Q: A glutamate sits among arginines and tryptophans on the helical surface of adenosylcobinamide kinase from Bacillaceae, our target. Its sequence: MNIRERIVVFEGLEAAIRRIPDVAHWKRMFRIWHEWEQQGAGRTVVWIGSDITQGIVPVEKEERLWRDVTGWCYQQLAQLCDRVDRVWCGLAERMK

The starting antibody Fv: VH: QVQLVESGPGRVKPSQTLSLTCTVSGDSISDSDYEWNWIRQPAGKELEWIGRIFHDIPRSYNPSLKSRVTISVDRSKNEFSLTLNSVTAADTAVYFCGRDTPDGAIVYWGQGTLVTVSS VL: AIQMTQSPSTLSASVGDRVTITCRASQDIDDDVAWYQQKPGKAPKLLIYDADKLESGVPTRFSGSGSGTEFTLTISSLQPDDFASYYCQQYYTRSTFGRGTKVEIK

Modelled complex:
Amino acid sequence: MNIRERIVVFEGLEAAIRRIPDVAHWKRMFRIWHEWEQQGAGRTVVWIGSDITQGIVPVEKEERLWRDVTGWCYQQLAQLCDRVDRVWCGLAERMK
Amino acid sequence: QVQLVESGPGRVKPSQTLSLTCTVSGDSISDSDYEWNWIRQPAGKELEWIGRIFHDIPRSYNPSLKSRVTISVDRSKNEFSLTLNSVTAADTAVYFCGRDTPDGAIVYWGQGTLVTVSS
Amino acid sequence: AIQMTQSPSTLSASVGDRVTITCRASQDIDDDVAWYQQKPGKAPKLLIYDADKLESGVPTRFSGSGSGTEFTLTISSLQPDDFASYYCQQYYTRSTFGRGTKVEIK
Repeated sequence: MNIRERIVVFEGLEAAIRRIPDVAHWKRMFRIWHEWEQQGAGRTVVWIGSDITQGIVPVEKEERLWRDVTGWCYQQLAQLCDRVDRVWCGLAERMK
Repeated sequence: QVQLVESGPGRVKPSQTLSLTCTVSGDSISDSDYEWNWIRQPAGKELEWIGRIFHDIPRSYNPSLKSRVTISVDRSKNEFSLTLNSVTAADTAVYFCGRDTPDGAIVYWGQGTLVTVSS
Repeated sequence: AIQMTQSPSTLSASVGDRVTITCRASQDIDDDVAWYQQKPGKAPKLLIYDADKLESGVPTRFSGSGSGTEFTLTISSLQPDDFASYYCQQYYTRSTFGRGTKVEIK
């Protein structure tokens, strides 16, 4: 275990947001891990999530909340992160 | 309901290590969605944030203290601890532990414990 | 690090006065500011969080305002229990406290 080079990967961010559809919660989680990333050399935090904002707006209140909170979270991460990629059909496009 | 209590020695000699423990009741450190903070205040001086920990892994420290400070959790005792190395007289202060809210403000504070650094 | 410049350092006032305390952040910190009251020998008590939200159980004579870089705590009508020290705190990144304002009886 190499404590100098630590990569923490959070997969399925949109599913995690579905379980806790709360903007204040995710603002805090992003800050916590960002601060951890910045205080040690060789640390990297990776957030991976599906783009769920495409298509028809859901009728159900809980589904709309989920999409809205996920959209907000992706905006916050796009501002916070050094690098943002969009992966489509196996091809990565660097957005930042 | 939620209560935090600091404990540790009241006096530490210069160049040695200061160690404090905060015992938490009414909430679970490992199961809660809150951060656990250490703050200090020298006599007649301003509050200084030392750092905080979330669960066990992501920790955040005041940059001015980062090289000397460690915050850790004992899940079995529901406690979190402060270790400050190589102390000097400037580290004499009342030390508080605290739990923040999701917003980052500190609502629950311990009563504080005085630590004097002297020969 | 984000500096919080709090003013005044000391404020003399009488019961019934309107008191205003300010903090300026060295950068935009949105509304990530809290205000605390502290009496001698006691832990700080949270009054205001997120710049303008009153903590449960805090008297309504306390209010906060501001966003970005400038923030104020106001006591609309000072009461005897309000003679204390007051601190602002930013929690936008890590945390920094202002140096405090001591509110004294005139």

How do they meet?

A: That glutamate, target Glu35, pairs with heavy-chain Arg52 and Ser60. Antibody carboxylates meet target Lys27, Arg28 and Arg31, while heavy-chain CDR2 covers target Met29, Ile32, Trp33 and Trp36. Numbering is sequential along each chain. Nothing here is synthesized or tested; structures and binding effects are predictions. Each mutant is compared with the parent, the best design so far.

Q: How does affinity change with leucine in place of heavy-chain Phe54 and Arg59, and phenylalanine in place of light-chain Arg94?

A: It is predicted to stay similar. Phe94 gains contact with target Glu35, Gln38 and Gln39, but Leu54 loses target Met29 and only grazes Ile32. Gains and losses may cancel, and the parent stays.

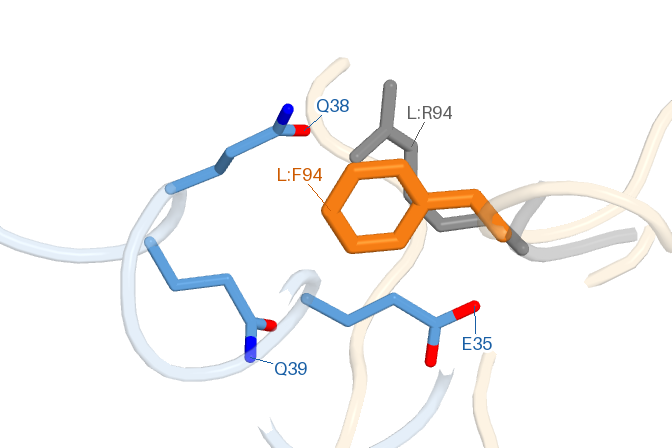
Phenylalanine in place of light-chain Arg94 near target Glu35, Gln38 and Gln39, with the old side chain gray, the new orange and the target blue. Throughout, dashed lines are the polar contacts of just the one model drawn; a bond that most other predictions lack is treated as absent in the text.

Q: Does tyrosine in place of heavy-chain His55 retain, exceed or fall short of the parent's binding?

A: It is predicted to fall short. The mutant cannot be placed reliably, and since His55 has no consistent target contact, the interface offers no explanation.

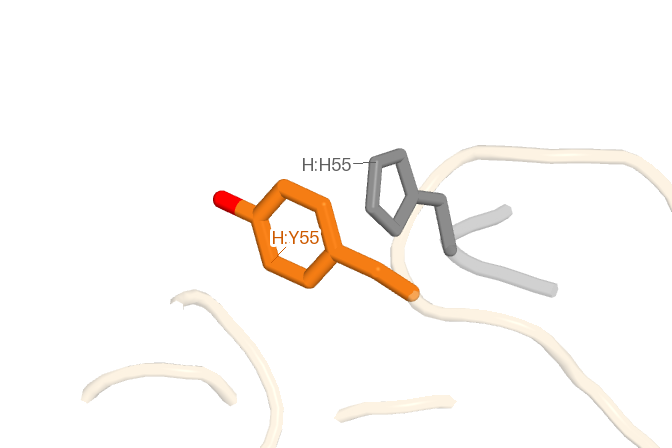
Tyrosine in place of heavy-chain His55, with no target residue close enough to draw.

Q: Predict complex formation with aspartate in place of heavy-chain Tyr34, arginine in place of heavy-chain Glu35, and phenylalanine in place of light-chain Tyr91.

A: It is predicted to be strongly disfavoured, with no dependable binding geometry. Heavy-chain Glu35 forms salt bridges with target Arg28 and Arg31, so reversing its charge plausibly causes repulsion, though the other mutations may contribute.

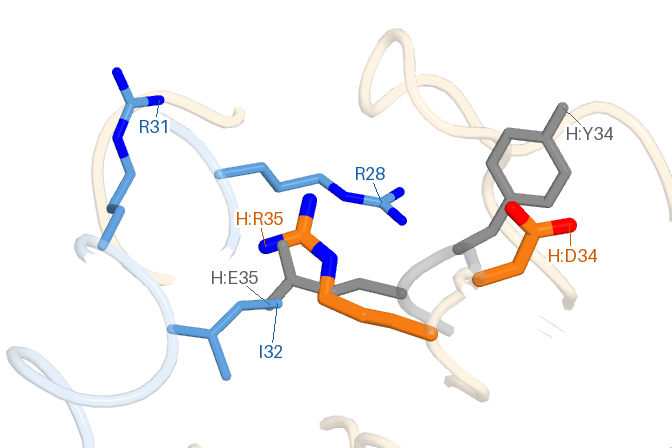
Arginine in place of heavy-chain Glu35 and aspartate in place of Tyr34, near target Arg28, Arg31 and Ile32.

Q: Is the binder better or worse with valine in place of heavy-chain Pro58 and aspartate in place of light-chain Tyr91?

A: Neither; predicted binding stays comparable. Valine keeps proline's hold on target Ile32 and Trp36, while heavy-chain Phe54 takes over target Trp33. Tyr91 has only a faint contact to lose.

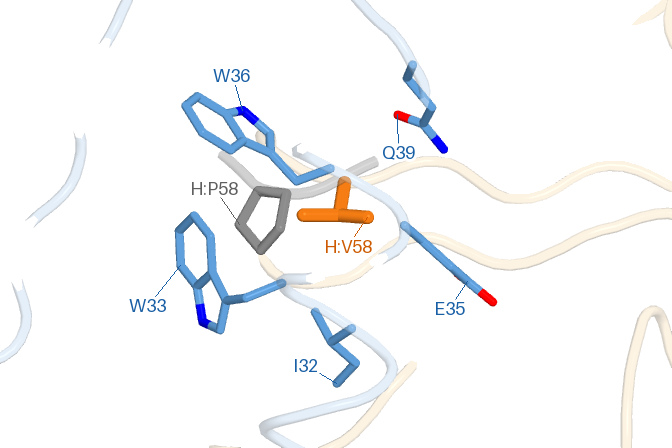
Valine in place of heavy-chain Pro58, near target Ile32, Trp33, Glu35, Trp36 and Gln39.

Q: Would I regret ordering lysine in place of heavy-chain Arg52 with tryptophan in place of heavy-chain Phe54?

A: Probably; predicted binding is far worse, and the placement is uncertain. Lysine may not reproduce arginine's salt bridge to target Glu35, or tryptophan may crowd target Met29 and Ile32.

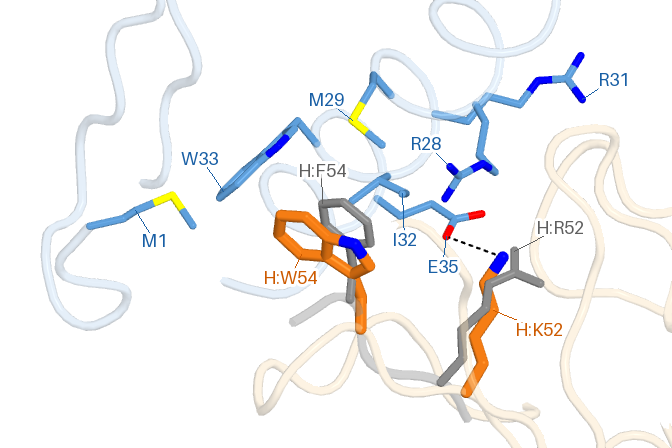
Lysine in place of heavy-chain Arg52 and tryptophan in place of Phe54, near target Met29, Arg31, Ile32 and Glu35.

Q: What happens to affinity with lysine in place of heavy-chain Arg59, arginine in place of light-chain Thr93, and phenylalanine in place of light-chain Arg94?

A: It is predicted to rise, making this the parent. Arg93 reaches target His34, which threonine does not. Phe94 keeps the backbone hydrogen bond to target Glu35 and lays its ring against Glu35 and Gln39. Lys59 remains peripheral. Broader light-chain coverage may explain the gain, but no mutation is isolated.

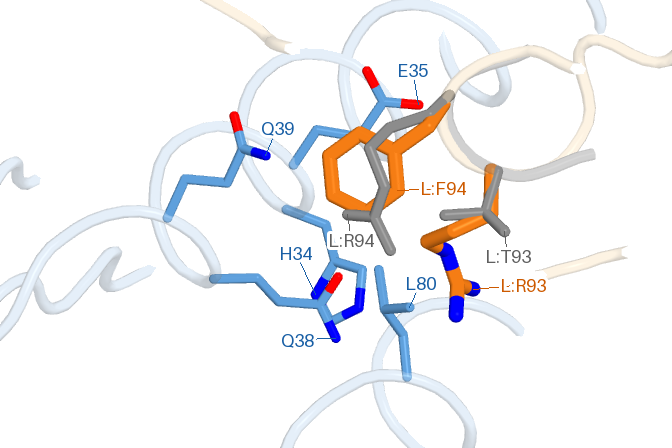
Arginine in place of light-chain Thr93 and phenylalanine in place of Arg94, near target His34, Glu35, Gln38 and Gln39.

Q: Does glycine in place of heavy-chain Ser60 match the parent's binding?

A: It is predicted to fall far short, with no reliable placement. Serine sits against target Glu35 and hydrogen-bonds to it. Glycine lacks the hydroxyl and may also loosen the loop.

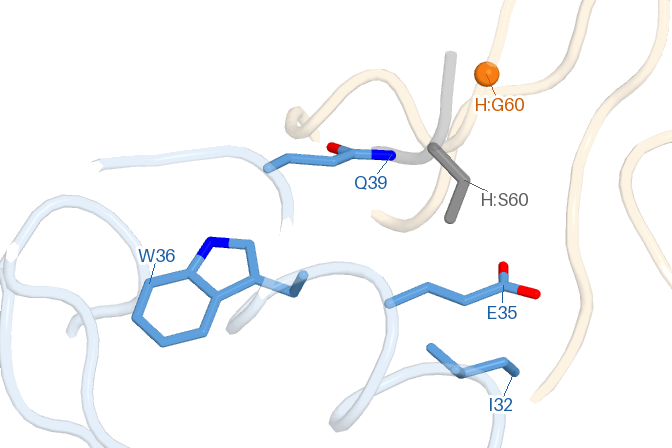
Glycine in place of heavy-chain Ser60, near target Ile32, Glu35, Trp36 and Gln39.

Q: Predict complex formation with tyrosine in place of heavy-chain Arg52 and leucine in place of heavy-chain Lys59.

A: It is predicted to be heavily disfavoured, and the geometry is unresolved. Tyrosine cannot form Arg52's salt bridge to target Glu35. That seems the likelier cause, since Leu59 is tolerated in the first mutant.

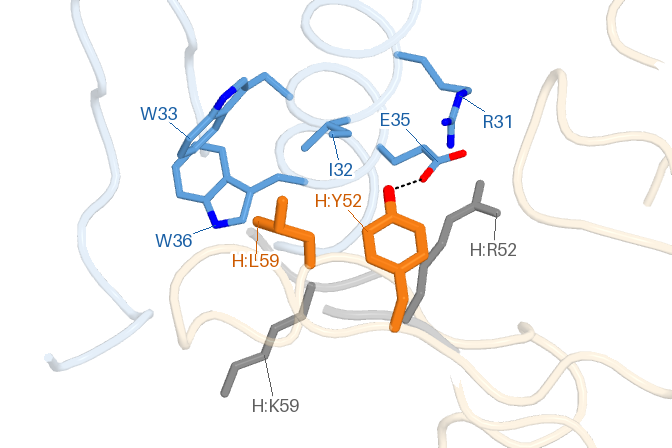
Tyrosine in place of heavy-chain Arg52 and leucine in place of Lys59, near target Arg31, Ile32, Glu35 and Trp36.

Q: Better or worse with glutamine in place of heavy-chain Glu35 and tyrosine in place of light-chain Arg93?

A: Neither, by prediction. Glutamine still touches target Ile32 and loses the salt bridge to Arg31, but it also removes a negative charge near target Glu35, which may compensate. Tyrosine keeps target His34 and adds Gln38.

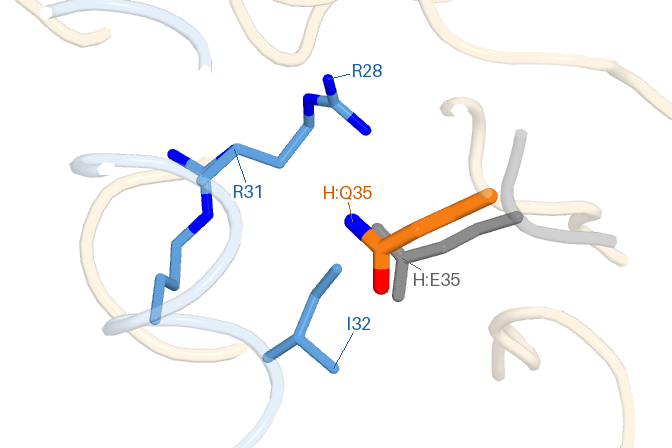
Glutamine in place of heavy-chain Glu35, near target Arg28, Arg31 and Ile32.

Q: Would I regret glycine in place of heavy-chain Asp56 with asparagine in place of heavy-chain Thr101?

A: No, predicted binding improves, and this becomes the parent. Where threonine only brushes target Arg28, Asn101 hydrogen-bonds to it through its own backbone, perhaps reflecting a better-placed loop. Position 56 has no stable target contact either way, but could share the credit.

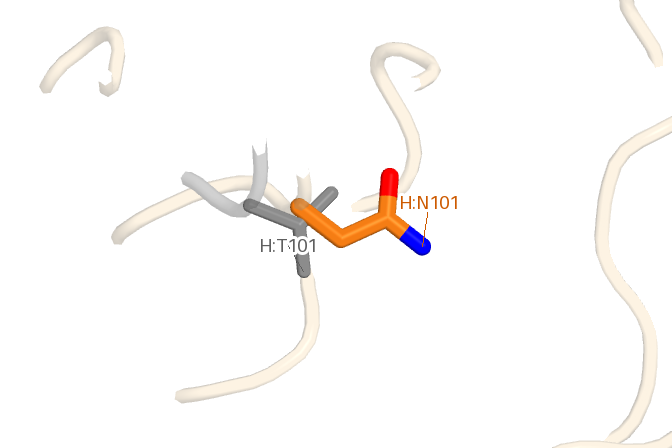
Asparagine in place of heavy-chain Thr101, with no target residue close enough to draw.

Q: How does affinity respond to leucine in place of both heavy-chain Arg52 and light-chain Phe94?

A: It is predicted to drop sharply, leaving no trustworthy placement. Both original residues engage target Glu35, so losing the salt bridge and the aromatic ring together may undermine that part of the interface.

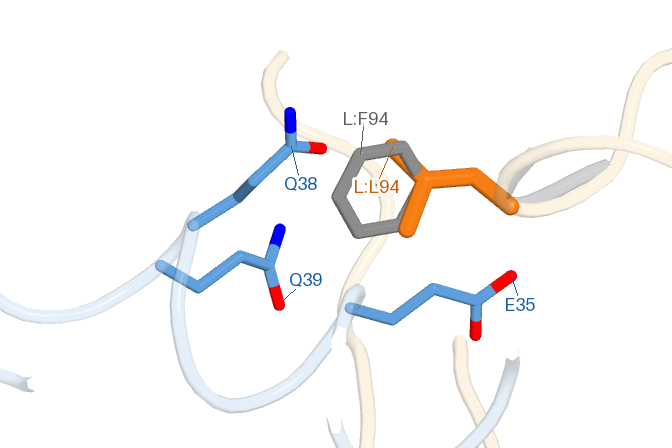
Leucine in place of light-chain Phe94, laid onto the parent's pose near target Glu35, Gln38 and Gln39.

Q: Is binding retained with aspartate in place of heavy-chain Tyr34, glutamate in place of heavy-chain Ser60, and histidine in place of light-chain Arg93?

A: It is predicted to fall far short, without a convincing complex. Glu60 would confront target Glu35 with a like charge where serine offers a hydrogen bond. Asp34 is also suspect, appearing in an earlier poorly performing mutant.

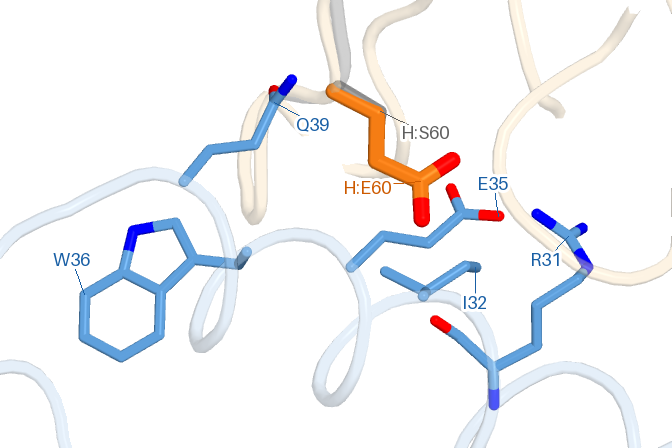
Glutamate in place of heavy-chain Ser60, laid onto the parent's pose near target Ile32, Glu35, Trp36 and Gln39.

Q: Predict complex formation with tyrosine in place of heavy-chain Asp103.

A: It is predicted to be essentially unaffected. The ring rests on target Ala24, which aspartate only skims, but heavy-chain Asn101 and Pro102 lose their backbone hydrogen bonds to target Arg28, apparently an even trade.

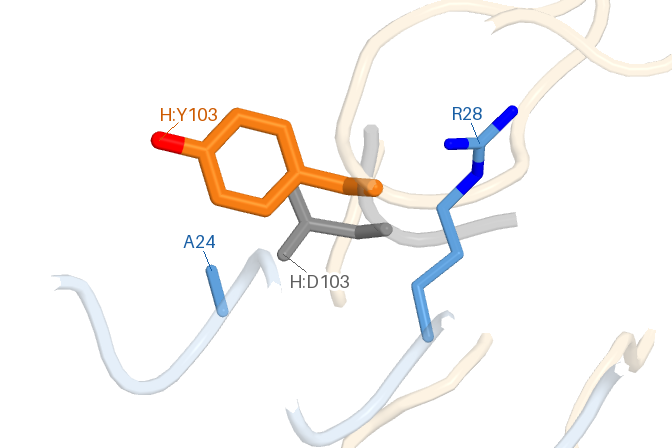
Tyrosine in place of heavy-chain Asp103, near target Ala24 and Arg28.

Q: Does aspartate in place of heavy-chain Glu35 make a better or worse binder?

A: A comparable one, by prediction. The shorter acid gives up target Ile32 but keeps the salt bridge to Arg31 and adds one to Arg28. Light-chain Asp30 meanwhile loses target Lys27.

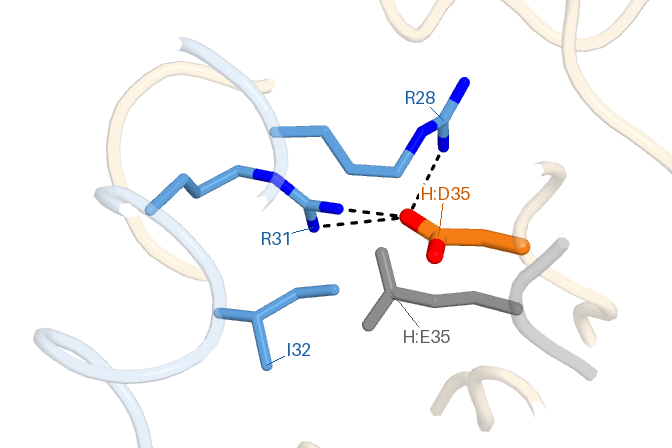
Aspartate in place of heavy-chain Glu35, near target Arg28, Arg31 and Ile32.

Q: Would I regret arginine in place of heavy-chain Pro58 with aspartate in place of heavy-chain Ser60?

A: Probably; predicted binding worsens. Arginine keeps proline's contacts and hydrogen-bonds to the backbone of target Ile32, but Asp60 loses target Glu35, plausibly through repulsion. The antibody shifts, and heavy-chain Glu35 swaps target Arg31 for Arg28.

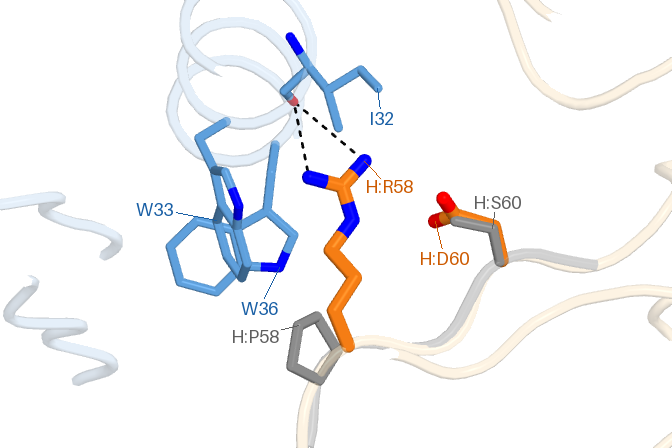
Arginine in place of heavy-chain Pro58 and aspartate in place of Ser60, with the parent laid onto the new pose near target Ile32, Trp33 and Trp36.

Q: How does tyrosine in place of heavy-chain Ile57 change affinity?

A: It is predicted to raise it, and this mutant becomes the parent. Isoleucine touches target Trp33, whereas tyrosine lies against Met29 and Ile32, where its broad ring probably covers more nonpolar surface. Heavy-chain Glu35 also regains its salt bridge to target Arg28.

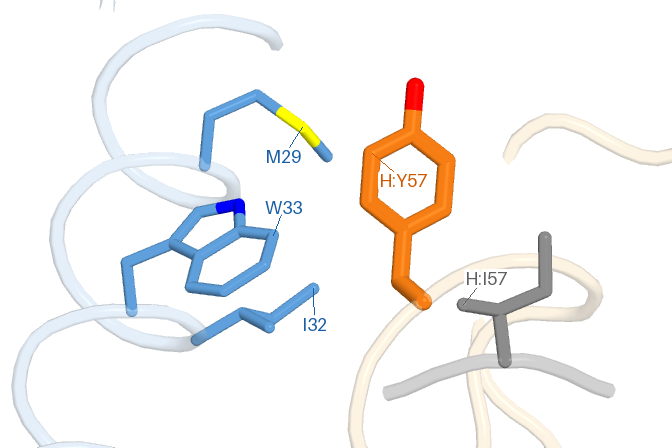
Tyrosine in place of heavy-chain Ile57, with the parent laid onto the new pose near target Met29, Ile32 and Trp33.

Q: Does asparagine in place of heavy-chain Asp33 retain, exceed or fall short of the parent's binding?

A: It is predicted to retain it. The backbone hydrogen bond to target Arg28 fades to a glancing contact, but Asp33 has no salt bridge to lose, suggesting its charge matters little.

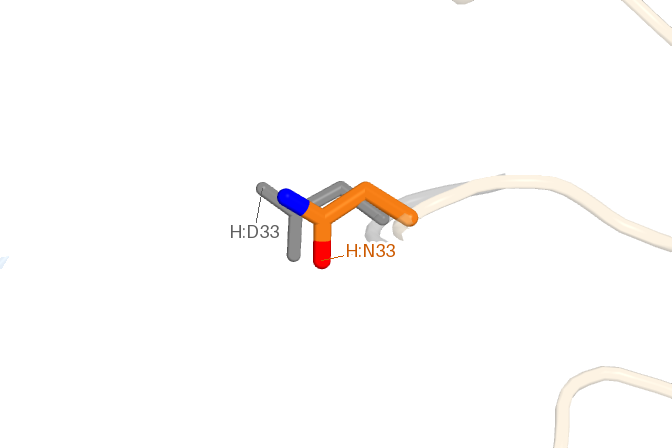
Asparagine in place of heavy-chain Asp33, with no target residue close enough to draw.

Q: Predict complex formation with valine in place of heavy-chain Ile29, threonine in place of heavy-chain Ser30, and asparagine in place of heavy-chain Asp33.

A: It is predicted to stay about the same. Positions 29 and 30 make no lasting target contact before or after, and here Asn33 keeps the backbone bond to target Arg28.

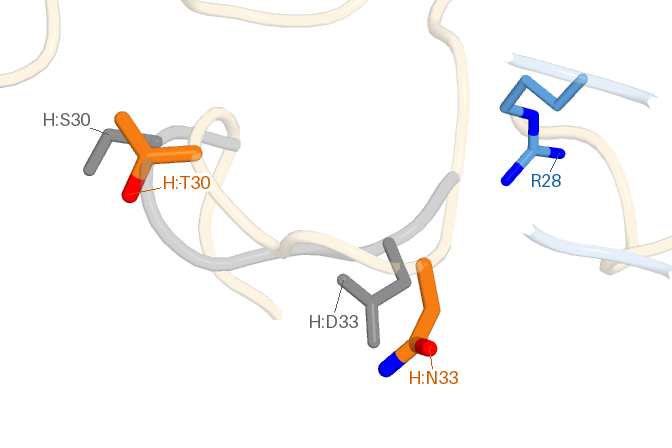
Threonine in place of heavy-chain Ser30 and asparagine in place of Asp33, near target Arg28.

Q: Which design is best overall?

A: The one carrying heavy-chain Gly56, Tyr57, Lys59 and Asn101 with light-chain Arg93 and Phe94. Its interface is confidently modelled, and its predicted binding far exceeds the starting antibody's: VH: QVQLVESGPGRVKPSQTLSLTCTVSGDSISDSDYEWNWIRQPAGKELEWIGRIFHGYPKSYNPSLKSRVTISVDRSKNEFSLTLNSVTAADTAVYFCGRDNPDGAIVYWGQGTLVTVSS VL: AIQMTQSPSTLSASVGDRVTITCRASQDIDDDVAWYQQKPGKAPKLLIYDADKLESGVPTRFSGSGSGTEFTLTISSLQPDDFASYYCQQYYRFSTFGRGTKVEIK

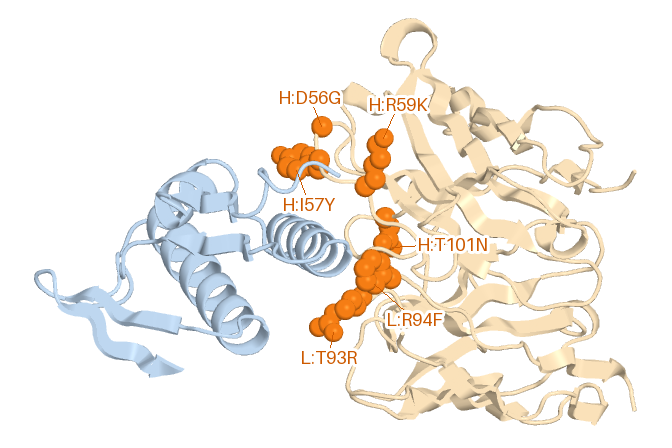
The final complex, target pale blue and antibody pale orange, with side chains that differ from the start as orange spheres.

Q: What does this target want from a binder?

A: The predictions favour surrounding target Glu35 with heavy-chain Arg52 for charge, Ser60 for a small hydrogen-bond donor, and light-chain Phe94 for a backbone bond and aromatic cover. Light-chain position 93 suits a large side chain reaching target His34.

They also favour aromatic rings at heavy-chain 54 and 57 over target Met29 and Ile32, and a compact nonpolar residue at 58 against target Trp36. Target Arg28 and Arg31 suit an acid at heavy-chain 35, although glutamine appears tolerable. Heavy-chain Asp100 and the adjoining backbone also hold target Arg28, while light-chain aspartates meet target Lys27.

They argue against replacing heavy-chain Arg52, putting glycine or an acid at heavy-chain 60, arginine at 35, aspartate at 34 or tyrosine at 55. Of these, only Gly60 and Tyr55 appear as single mutations, so the other warnings are less certain.